# An antibody Fv against a nitroreductase domain-containing protein

The target is a nitroreductase domain-containing protein.

Target sequence: MDFITLAKSRYSVRNYSERQIEKDKLDKILEAAHIAPSARNKQSARIYVVQSTEGIEKLRSLTRCAYNAPTILMIGYEESEQYRNEMEEGILSGQQDASIVATHMMLEAAELGLGSVWVDGFPNTETAEAFHLPKSVKLVCLMPVGYAADDAKPAPMHEKYRPIEEMVKIL

Starting Fv, with each chain numbered sequentially: VH: EVQLVESGAEVKKPGSSVKVSCKASGYTYTDNIMHWVRQAPGQGLEWMGGIDPEIEMTYYAQKFQGRVTITADESTSTAYMELSSLRSEDTAVYYCAREQWKGSRPETVWGQGTTVTVSS VL: QSALTQPASVSGSLGQSVTISCTGTSSNNGKLRNVSWYQQHPGKAPNLMIYEKKLASGVSNRFSGSKSGNTASLTISGLQAEDEADYYCSSEPSANKHVFGGGTKLTVL

Predicted starting complex, target first:
Amino acid sequence: MDFITLAKSRYSVRNYSERQIEKDKLDKILEAAHIAPSARNKQSARIYVVQSTEGIEKLRSLTRCAYNAPTILMIGYEESEQYRNEMEEGILSGQQDASIVATHMMLEAAELGLGSVWVDGFPNTETAEAFHLPKSVKLVCLMPVGYAADDAKPAPMHEKYRPIEEMVKIL
Amino acid sequence: EVQLVESGAEVKKPGSSVKVSCKASGYTYTDNIMHWVRQAPGQGLEWMGGIDPEIEMTYYAQKFQGRVTITADESTSTAYMELSSLRSEDTAVYYCAREQWKGSRPETVWGQGTTVTVSS
Amino acid sequence: QSALTQPASVSGSLGQSVTISCTGTSSNNGKLRNVSWYQQHPGKAPNLMIYEKKLASGVSNRFSGSKSGNTASLTISGLQAEDEADYYCSSEPSANKHVFGGGTKLTVL
Repeated sequence: MDFITLAKSRYSVRNYSERQIEKDKLDKILEAAHIAPSARNKQSARIYVVQSTEGIEKLRSLTRCAYNAPTILMIGYEESEQYRNEMEEGILSGQQDASIVATHMMLEAAELGLGSVWVDGFPNTETAEAFHLPKSVKLVCLMPVGYAADDAKPAPMHEKYRPIEEMVKIL
Repeated sequence: EVQLVESGAEVKKPGSSVKVSCKASGYTYTDNIMHWVRQAPGQGLEWMGGIDPEIEMTYYAQKFQGRVTITADESTSTAYMELSSLRSEDTAVYYCAREQWKGSRPETVWGQGTTVTVSS
Repeated sequence: QSALTQPASVSGSLGQSVTISCTGTSSNNGKLRNVSWYQQHPGKAPNLMIYEKKLASGVSNRFSGSKSGNTASLTISGLQAEDEADYYCSSEPSANKHVFGGGTKLTVL
């Protein structure tokens, strides 16, 4: 499958089967994260895999956007290890590094026949505290991942795109 | 703060349809679903379905599949529930409800309820 | 018919504690997930009390929720007269689809 075909076939899955993802598939998703680029190779991204019943229930109590997925990835960055742009104050790579990694994992999950969804709607600091993460780790997104339920379908908005000329200008 | 105001009470004949509106004020959220819940006289709560208006996804209880249509108009902050082929057992109060978060605390905002009476 | 079973009624005296149960099933349509508890006074809309173990905004910590196996419980301590109401559990057995229990009438003696 070519990359554009894969990217078009991926959609936000919001209803999952109870089937847990296999270890070899999880390992490939984590490998995609490990080899992802980062600003100046700082590798500031941090990934936490939540699969225990207790951890999943904790996330469900923090957000309604955990859905019924059997695995939830928490992706963030180590604040002290991010690239800081010395040419412009306030331009930091942490969220960028975490987002690159999360996108690699999302696409690898799709290549493996898994569904996922990128979740921004959660209390970032409270979630990090609830899992006792280091205070220097800032969470960026949650990513439920698993097999799509038999009746799962793309949202109607999935194929609605802004005209490309509104996103792209050739200079 | 969000407030939900439903349309007024209705009296309907068997076989007809009813469309209840639910207008939100103070509505600025994403990732919030508007639910429809009914309650027949002296009975319990019954979830009918819901809509996520931002992504235009609808969800229906199996019991109502094929008879209920839930829609939303983001420009007016109004959700709609239409129930067709009405029967006497559809006589109930129909609530809209919106789940949301205030910080890490959950809350649910409910409309005042719309009484629909189905009688010949 | 509801896949969640609640007792039809419970009673307790002022100042005591009561527990209301909500029992699901092992099937996909009755599993306890994202359990919520609602209070409803006569003639009024329901009000969210608890989502899982989190108190809803503005709700007293006299209310608490728990779950063990396939049974969820709402416990109300220090019963007050205004706690007399109908109580419903709900579950989200599959994502974005909900089911309510049959309701429990709480009488405060």

All structures and effects on binding described here are computed predictions, not measurements.

## CDR-H2, CDR-L1 and CDR-L2

Trial 1 changes I to Y at heavy position 55, in CDR-H2, and N to Y at light position 28, in CDR-L1. It ranks worse than the starting design. Neither Fv can be placed on the target with confidence, so no contact explains the cost of the added aromatic rings. The starting design remains the template, the best design so far, on which each new trial is built.

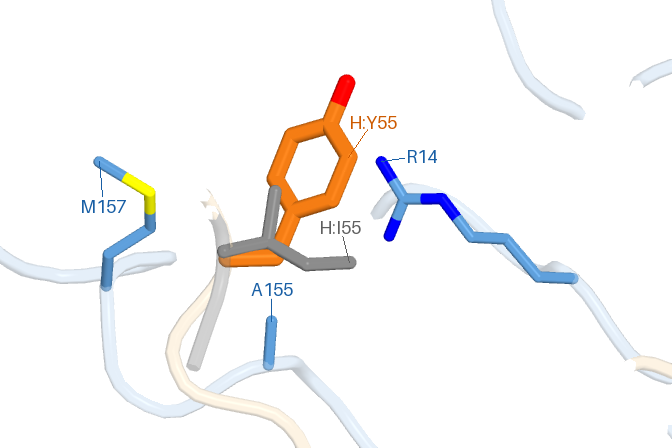
I to Y at heavy position 55, with the old side chain in gray, the new one in orange, and target R14, A155 and M157 in blue. These views use one predicted model apiece and draw its polar contacts as dashes; some don't hold up in repeat predictions, and the text doesn't count them.

Trial 2 combines E to V at heavy position 54 and E to D at heavy position 56, both in CDR-H2, with N to D at light position 34, in CDR-L1. Predicted affinity falls. The changes remove one acidic side chain, shorten another and add a third, but the Fv's placement is still too uncertain to say which matters.

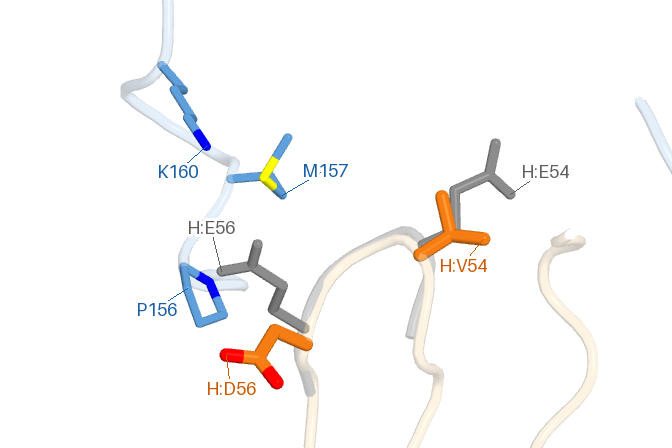
E to V at heavy position 54 and E to D at heavy position 56, with target P156, M157 and K160.

In trial 3, N to I at light position 34 accompanies K to E at light position 54, in CDR-L2. The calculation disfavors the pair. A polar side chain turns hydrophobic and a charge is reversed, again without a reliable binding geometry to interpret. The template is unchanged.

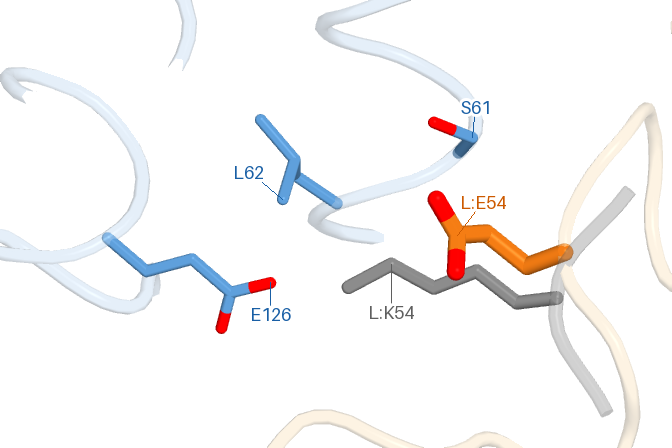
K to E at light position 54, with target S61, L62 and E126.

## CDR-H2 and CDR-H3

Trial 4 changes E to D at heavy position 54 and K to I at heavy position 102, in CDR-H3. Predicted affinity rises, and this design becomes the template. The Fv now settles well enough for contacts to be read, yet heavy D54 only grazes target M157 and heavy I102 has no lasting partner. These contacts do not explain the gain, and neither change can be credited alone.

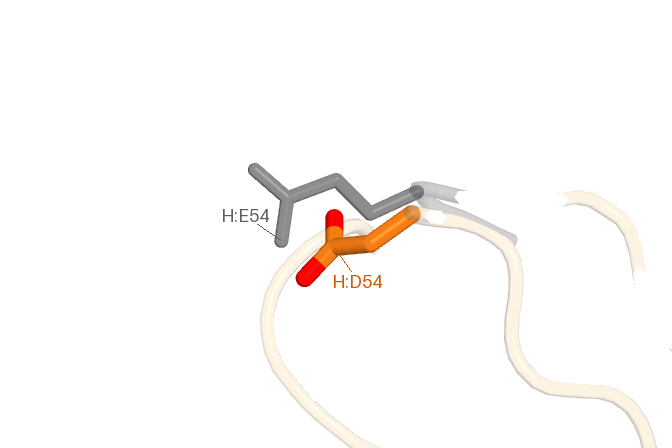
E to D at heavy position 54, with no target residue near enough to be drawn.

Trial 5 makes a single change in CDR-H3, P to K at heavy position 106. Predicted affinity is far higher, and the lysine is carried forward. Neither residue holds a contact with the target, but the interface rearranges. Heavy D52 gains a salt bridge to target R64 as heavy E99 loses one, and heavy W101 comes to lie against target S61 and L62. Packing is lost between heavy I55 and target A155, and between light Y51 and target R60. Because proline restricts the backbone, a plausible inference is that removing it lets the loop seat its tryptophan better.

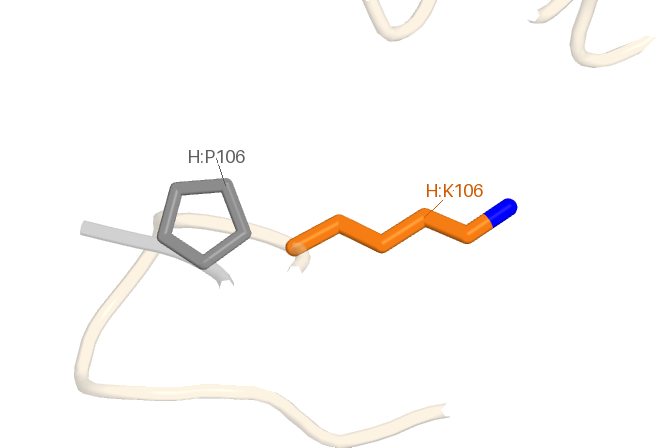
P to K at heavy position 106, with no target residue close enough to appear.

Trial 6, I to W at heavy position 55, ranks worse than the new template. Isoleucine rests against target R14, and tryptophan keeps that contact while reaching target A155. Elsewhere, light N34 and Y51 gain packing against target R60 and S61 respectively, and light K54 forms a salt bridge with target E126. The added contacts do not account for the decline. The bulky ring may simply fit this site less comfortably, and isoleucine stays.

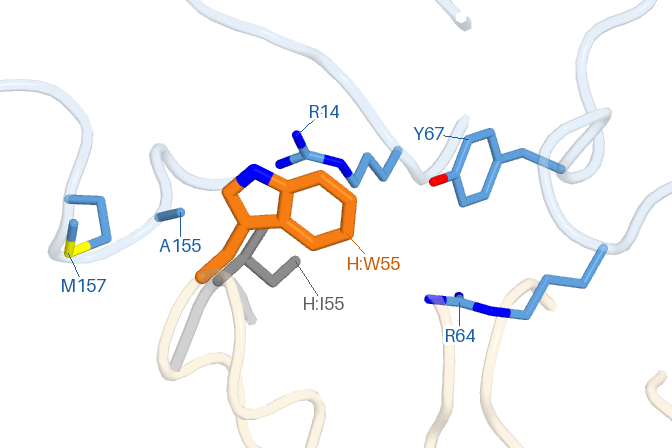
I to W at heavy position 55, among target R14, R64, Y67, A155 and M157.

Trial 7 pairs I to V at heavy position 55 with W to F at heavy position 101. Predicted affinity falls sharply. In the template, heavy I55 meets target R14 and heavy W101 spreads across target S61, L62, T63 and R64. With the smaller side chains, the complex no longer has a dependable arrangement. Phenylalanine may be too small to replace the broad indole ring, although the valine could share the blame.

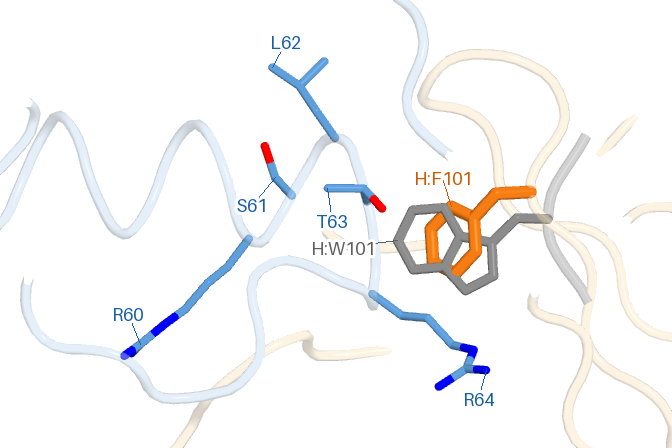
W to F at heavy position 101, beside target R60, S61, L62, T63 and R64.

## The loops facing target R60, P156 and N68

Trial 8 changes T to V at heavy position 108, in CDR-H3, and R to Y at light position 33, in CDR-L1. The pair is predicted to be harmless but no help, so the template stands. Heavy position 108 has no stable contact in either form. Light R33 forms a salt bridge with target E18 and lies against target N68 and R60, close to the latter's like charge. Tyrosine instead packs against target E57 and R60.

Relief of the repulsion may offset the lost salt bridge, but other contacts shift too. Heavy E56, for example, gains packing against target M157, while heavy M57 leaves target P156 and light K54 loses its hydrogen bond to the backbone of target S61.

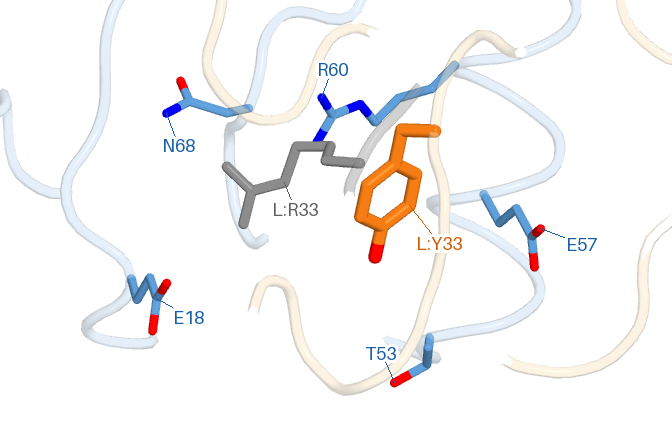
R to Y at light position 33, with target E18, T53, E57, R60 and N68.

Trial 9, M to V at heavy position 57 in CDR-H2, lowers predicted affinity and is not kept. Methionine extends along target K153, A155 and P156, whereas valine reaches only A155. A new salt bridge between light K54 and target E126 does not compensate. A long, flexible side chain seems to follow this target loop better than a short, branched one.

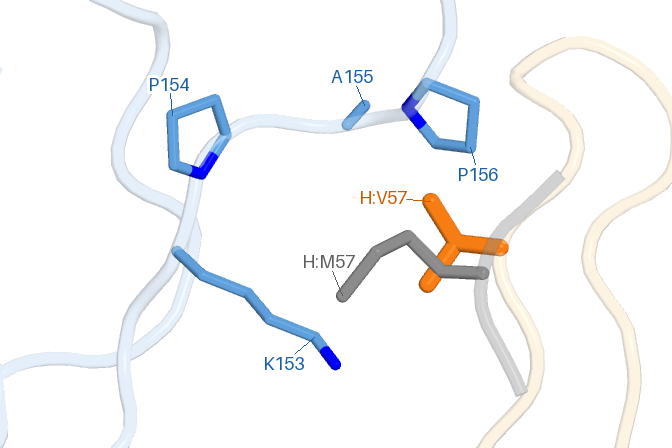
M to V at heavy position 57, beside target K153, P154, A155 and P156.

Trial 10 brings together T to V at heavy position 108, N to G at light position 29 in CDR-L1, and A to P at light position 95 in CDR-L3. It ranks better, and all three changes enter the template. Light A95 touches target N15 and N68, and proline adds target Y67. The other two positions make no persistent contact before or after, and heavy M57 slips off target K153. The gain could come from the proline's packing or from altered loop shape, which this trial cannot separate.

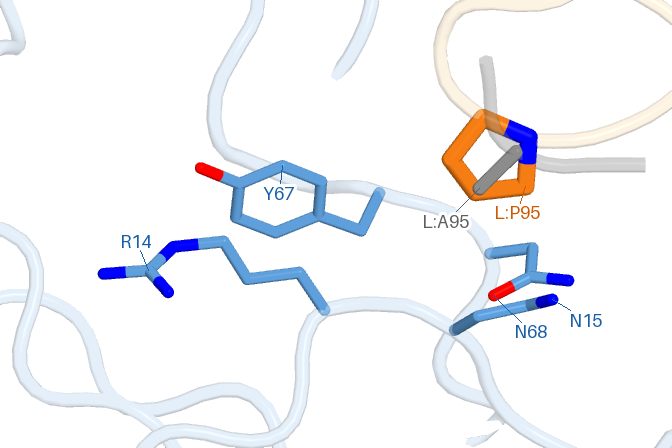
A to P at light position 95, with target R14, N15, Y67 and N68.

## The heavy chain around target R64

Trial 11 changes D to Y at heavy position 31, in CDR-H1, and M to Y at heavy position 57. The combination is predicted to be harmful. Heavy D31 forms a salt bridge with target R64, which the uncharged tyrosine trades for contact with target G121. Heavy Y57 keeps target A155 but loses P156, as valine did, and heavy W101 parts from target S61. Both the lost charge pair and the reduced packing are plausible causes.

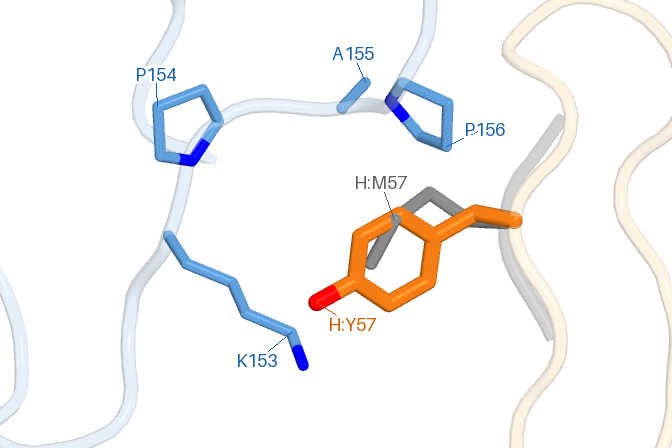
M to Y at heavy position 57, beside target K153, P154, A155 and P156.

Trial 12 combines E to Y at heavy position 99 and S to H at heavy position 104, both in CDR-H3, with K to S at light position 54. It ranks far worse. Heavy E99 only brushes target R64, and tyrosine finds no regular partner. Heavy H104 stays against target L62 but lacks the serine's hydrogen bond to target E126. Light S54, much shorter than lysine, loses both the packing and the backbone hydrogen bond at target S61.

Heavy D52 also loses its salt bridge to target R64, and heavy W101 lifts away from target S61 and L62. Gains elsewhere, including a hydrogen bond from light R33 to the backbone of target Y67, fall short. Together the changes appear to unseat the center of the interface.

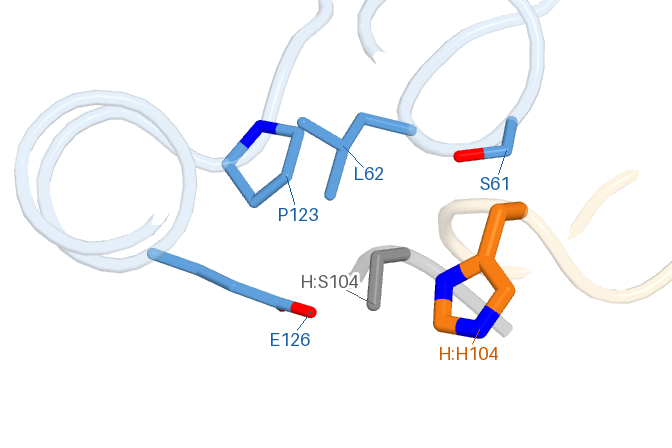
S to H at heavy position 104, with target S61, L62, P123 and E126.

In trial 13, N to D at heavy position 32, in CDR-H1, accompanies W to Y at heavy position 101. Predicted affinity is far lower, and the template from trial 10 holds. Heavy N32 makes glancing contact with target R64, and aspartate fails to engage it despite the opposite charge. Heavy Y101 retains target R64 but gives up S61, L62 and T63. Light R33 also loses its packing against target R60, and light K54 its hydrogen bond to target S61. Both trials that shrink heavy W101 fare very poorly, which suggests the full indole is needed, though neither tests it alone.

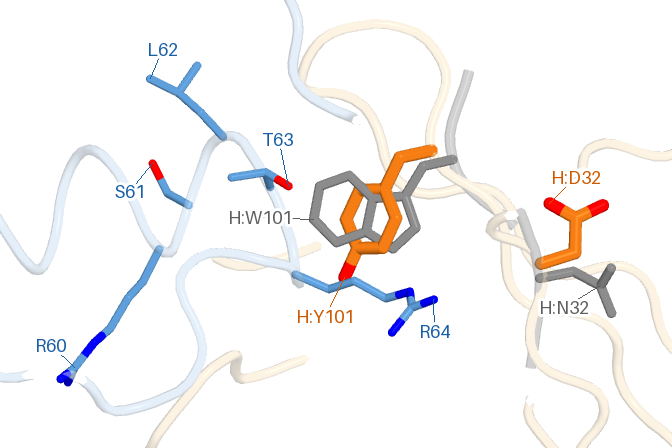
W to Y at heavy position 101 and N to D at heavy position 32, with target R60, S61, L62, T63 and R64.

## CDR-L3, CDR-L1 and CDR-H1

Trial 14 changes P to A at light position 95, restoring the starting residue. Predicted affinity is about the same, and the template keeps proline. Here alanine touches target N15, Y67 and N68 just as proline does. The gain in trial 10 therefore probably owes more to light G29, heavy V108 or both.

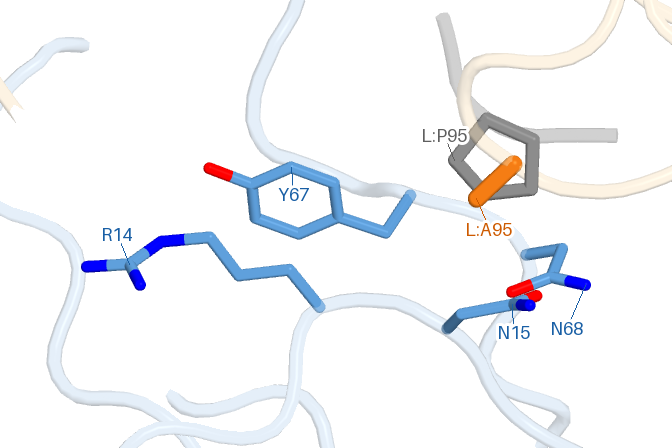
P to A at light position 95, with target R14, N15, Y67 and N68.

Trial 15, R to E at light position 33, is disfavored by the calculation. Arginine lies against target R60 and N68 despite the like charge of R60, and glutamate replaces that packing with a salt bridge to R60. Light P95 loses target Y67 and N68, while heavy M57 shifts from target P156 to K153. Heavy I55 gains contact with target A155, and light N96 a hydrogen bond to target D151. Since tyrosine is tolerated in trial 8 and also packs against target R60, side-chain surface may matter more here than complementary charge.

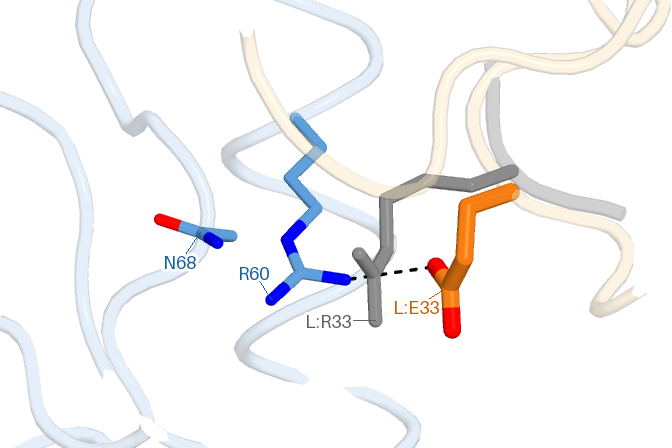
R to E at light position 33, with target R60 and N68.

Trial 16 changes I to V at heavy position 33, in CDR-H1. It ranks about level with the template, which keeps isoleucine. Heavy I33 sits against target R64, while valine, one carbon smaller, scarcely reaches it. That extra packing appears to contribute little.

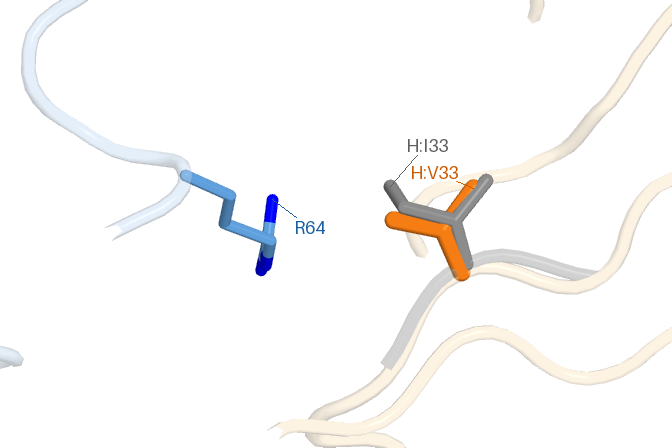
I to V at heavy position 33, beside target R64.

Trial 17 combines N to Y at heavy position 32, I to K at heavy position 102 and P to A at light position 95. Predicted affinity is essentially unchanged, and none is adopted. Heavy Y32 skims target R64 as asparagine does, and heavy position 102 still has no settled contact. Light A95 keeps target N15 and Y67 but loses N68, while heavy M57 gains packing against target K153 and light K31 against target E18. These positions seem tolerant, although opposing effects could cancel.

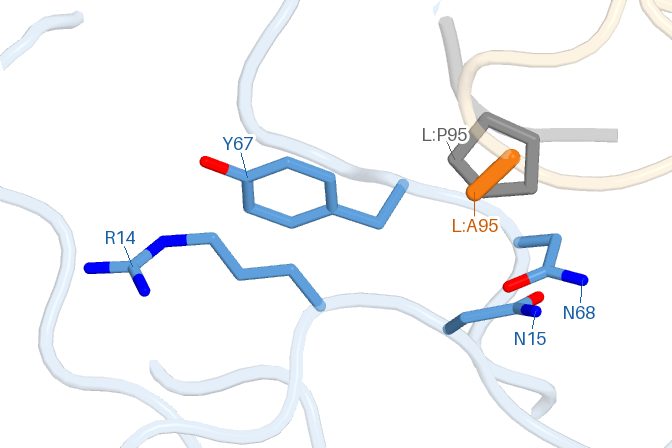
P to A at light position 95 in trial 17, with target R14, N15, Y67 and N68.

## The whole interface

The best design is the template from trial 10. It ranks far better than the start, and its predicted interface is moderately confident. Its heavy chain carries E to D at position 54, K to I at 102, P to K at 106 and T to V at 108. Its light chain carries N to G at position 29 and A to P at 95.

Final sequence: VH: EVQLVESGAEVKKPGSSVKVSCKASGYTYTDNIMHWVRQAPGQGLEWMGGIDPDIEMTYYAQKFQGRVTITADESTSTAYMELSSLRSEDTAVYYCAREQWIGSRKEVVWGQGTTVTVSS VL: QSALTQPASVSGSLGQSVTISCTGTSSNGGKLRNVSWYQQHPGKAPNLMIYEKKLASGVSNRFSGSKSGNTASLTISGLQAEDEADYYCSSEPSPNKHVFGGGTKLTVL

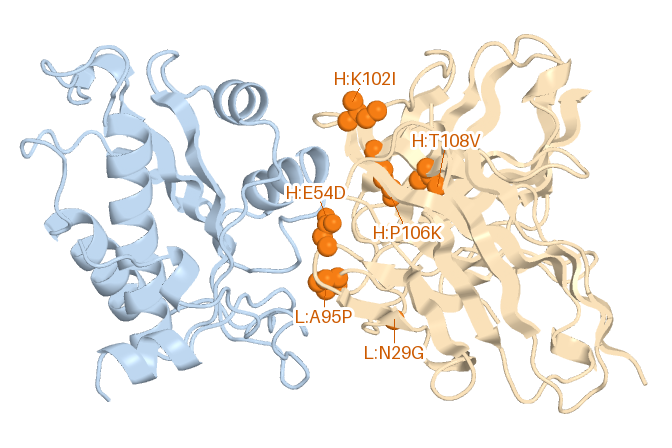
The final complex, with the target in pale blue, the Fv in pale orange and the side chains that differ from the start as orange spheres.

The predictions favor a binder that surrounds the target stretch from R60 to R64. Acidic residues at heavy positions 31 and 52 pair with target R64, and a tryptophan at heavy 101 covers target S61 through R64. A small hydroxyl side chain at heavy 104 touches target L62 and hydrogen-bonds to target E126. Light R33 and N34 lie against target R60, while light Y51 and K54 donate hydrogen bonds to the backbone of target R60 and S61.

Around this center, the calculation prefers a medium-sized hydrophobic residue at heavy 55, against target R14, and a flexible methionine at heavy 57, along target A155 and P156. Heavy E56 pairs with target K160, and light K31 with target E18. Either proline or alanine serves at light 95. Residues that make no contact also count: the largest gain traced to a single change comes from lysine in place of proline at heavy 106.

The predictions argue against tryptophan at heavy 55, valine at heavy 57 and glutamate at light 33, even though each brings a new contact. On the evidence of combined changes, they also disfavor a smaller ring at heavy 101, loss of the salt bridges to target R64, and loss of the hydrogen bonds made by heavy S104 and light K54 together.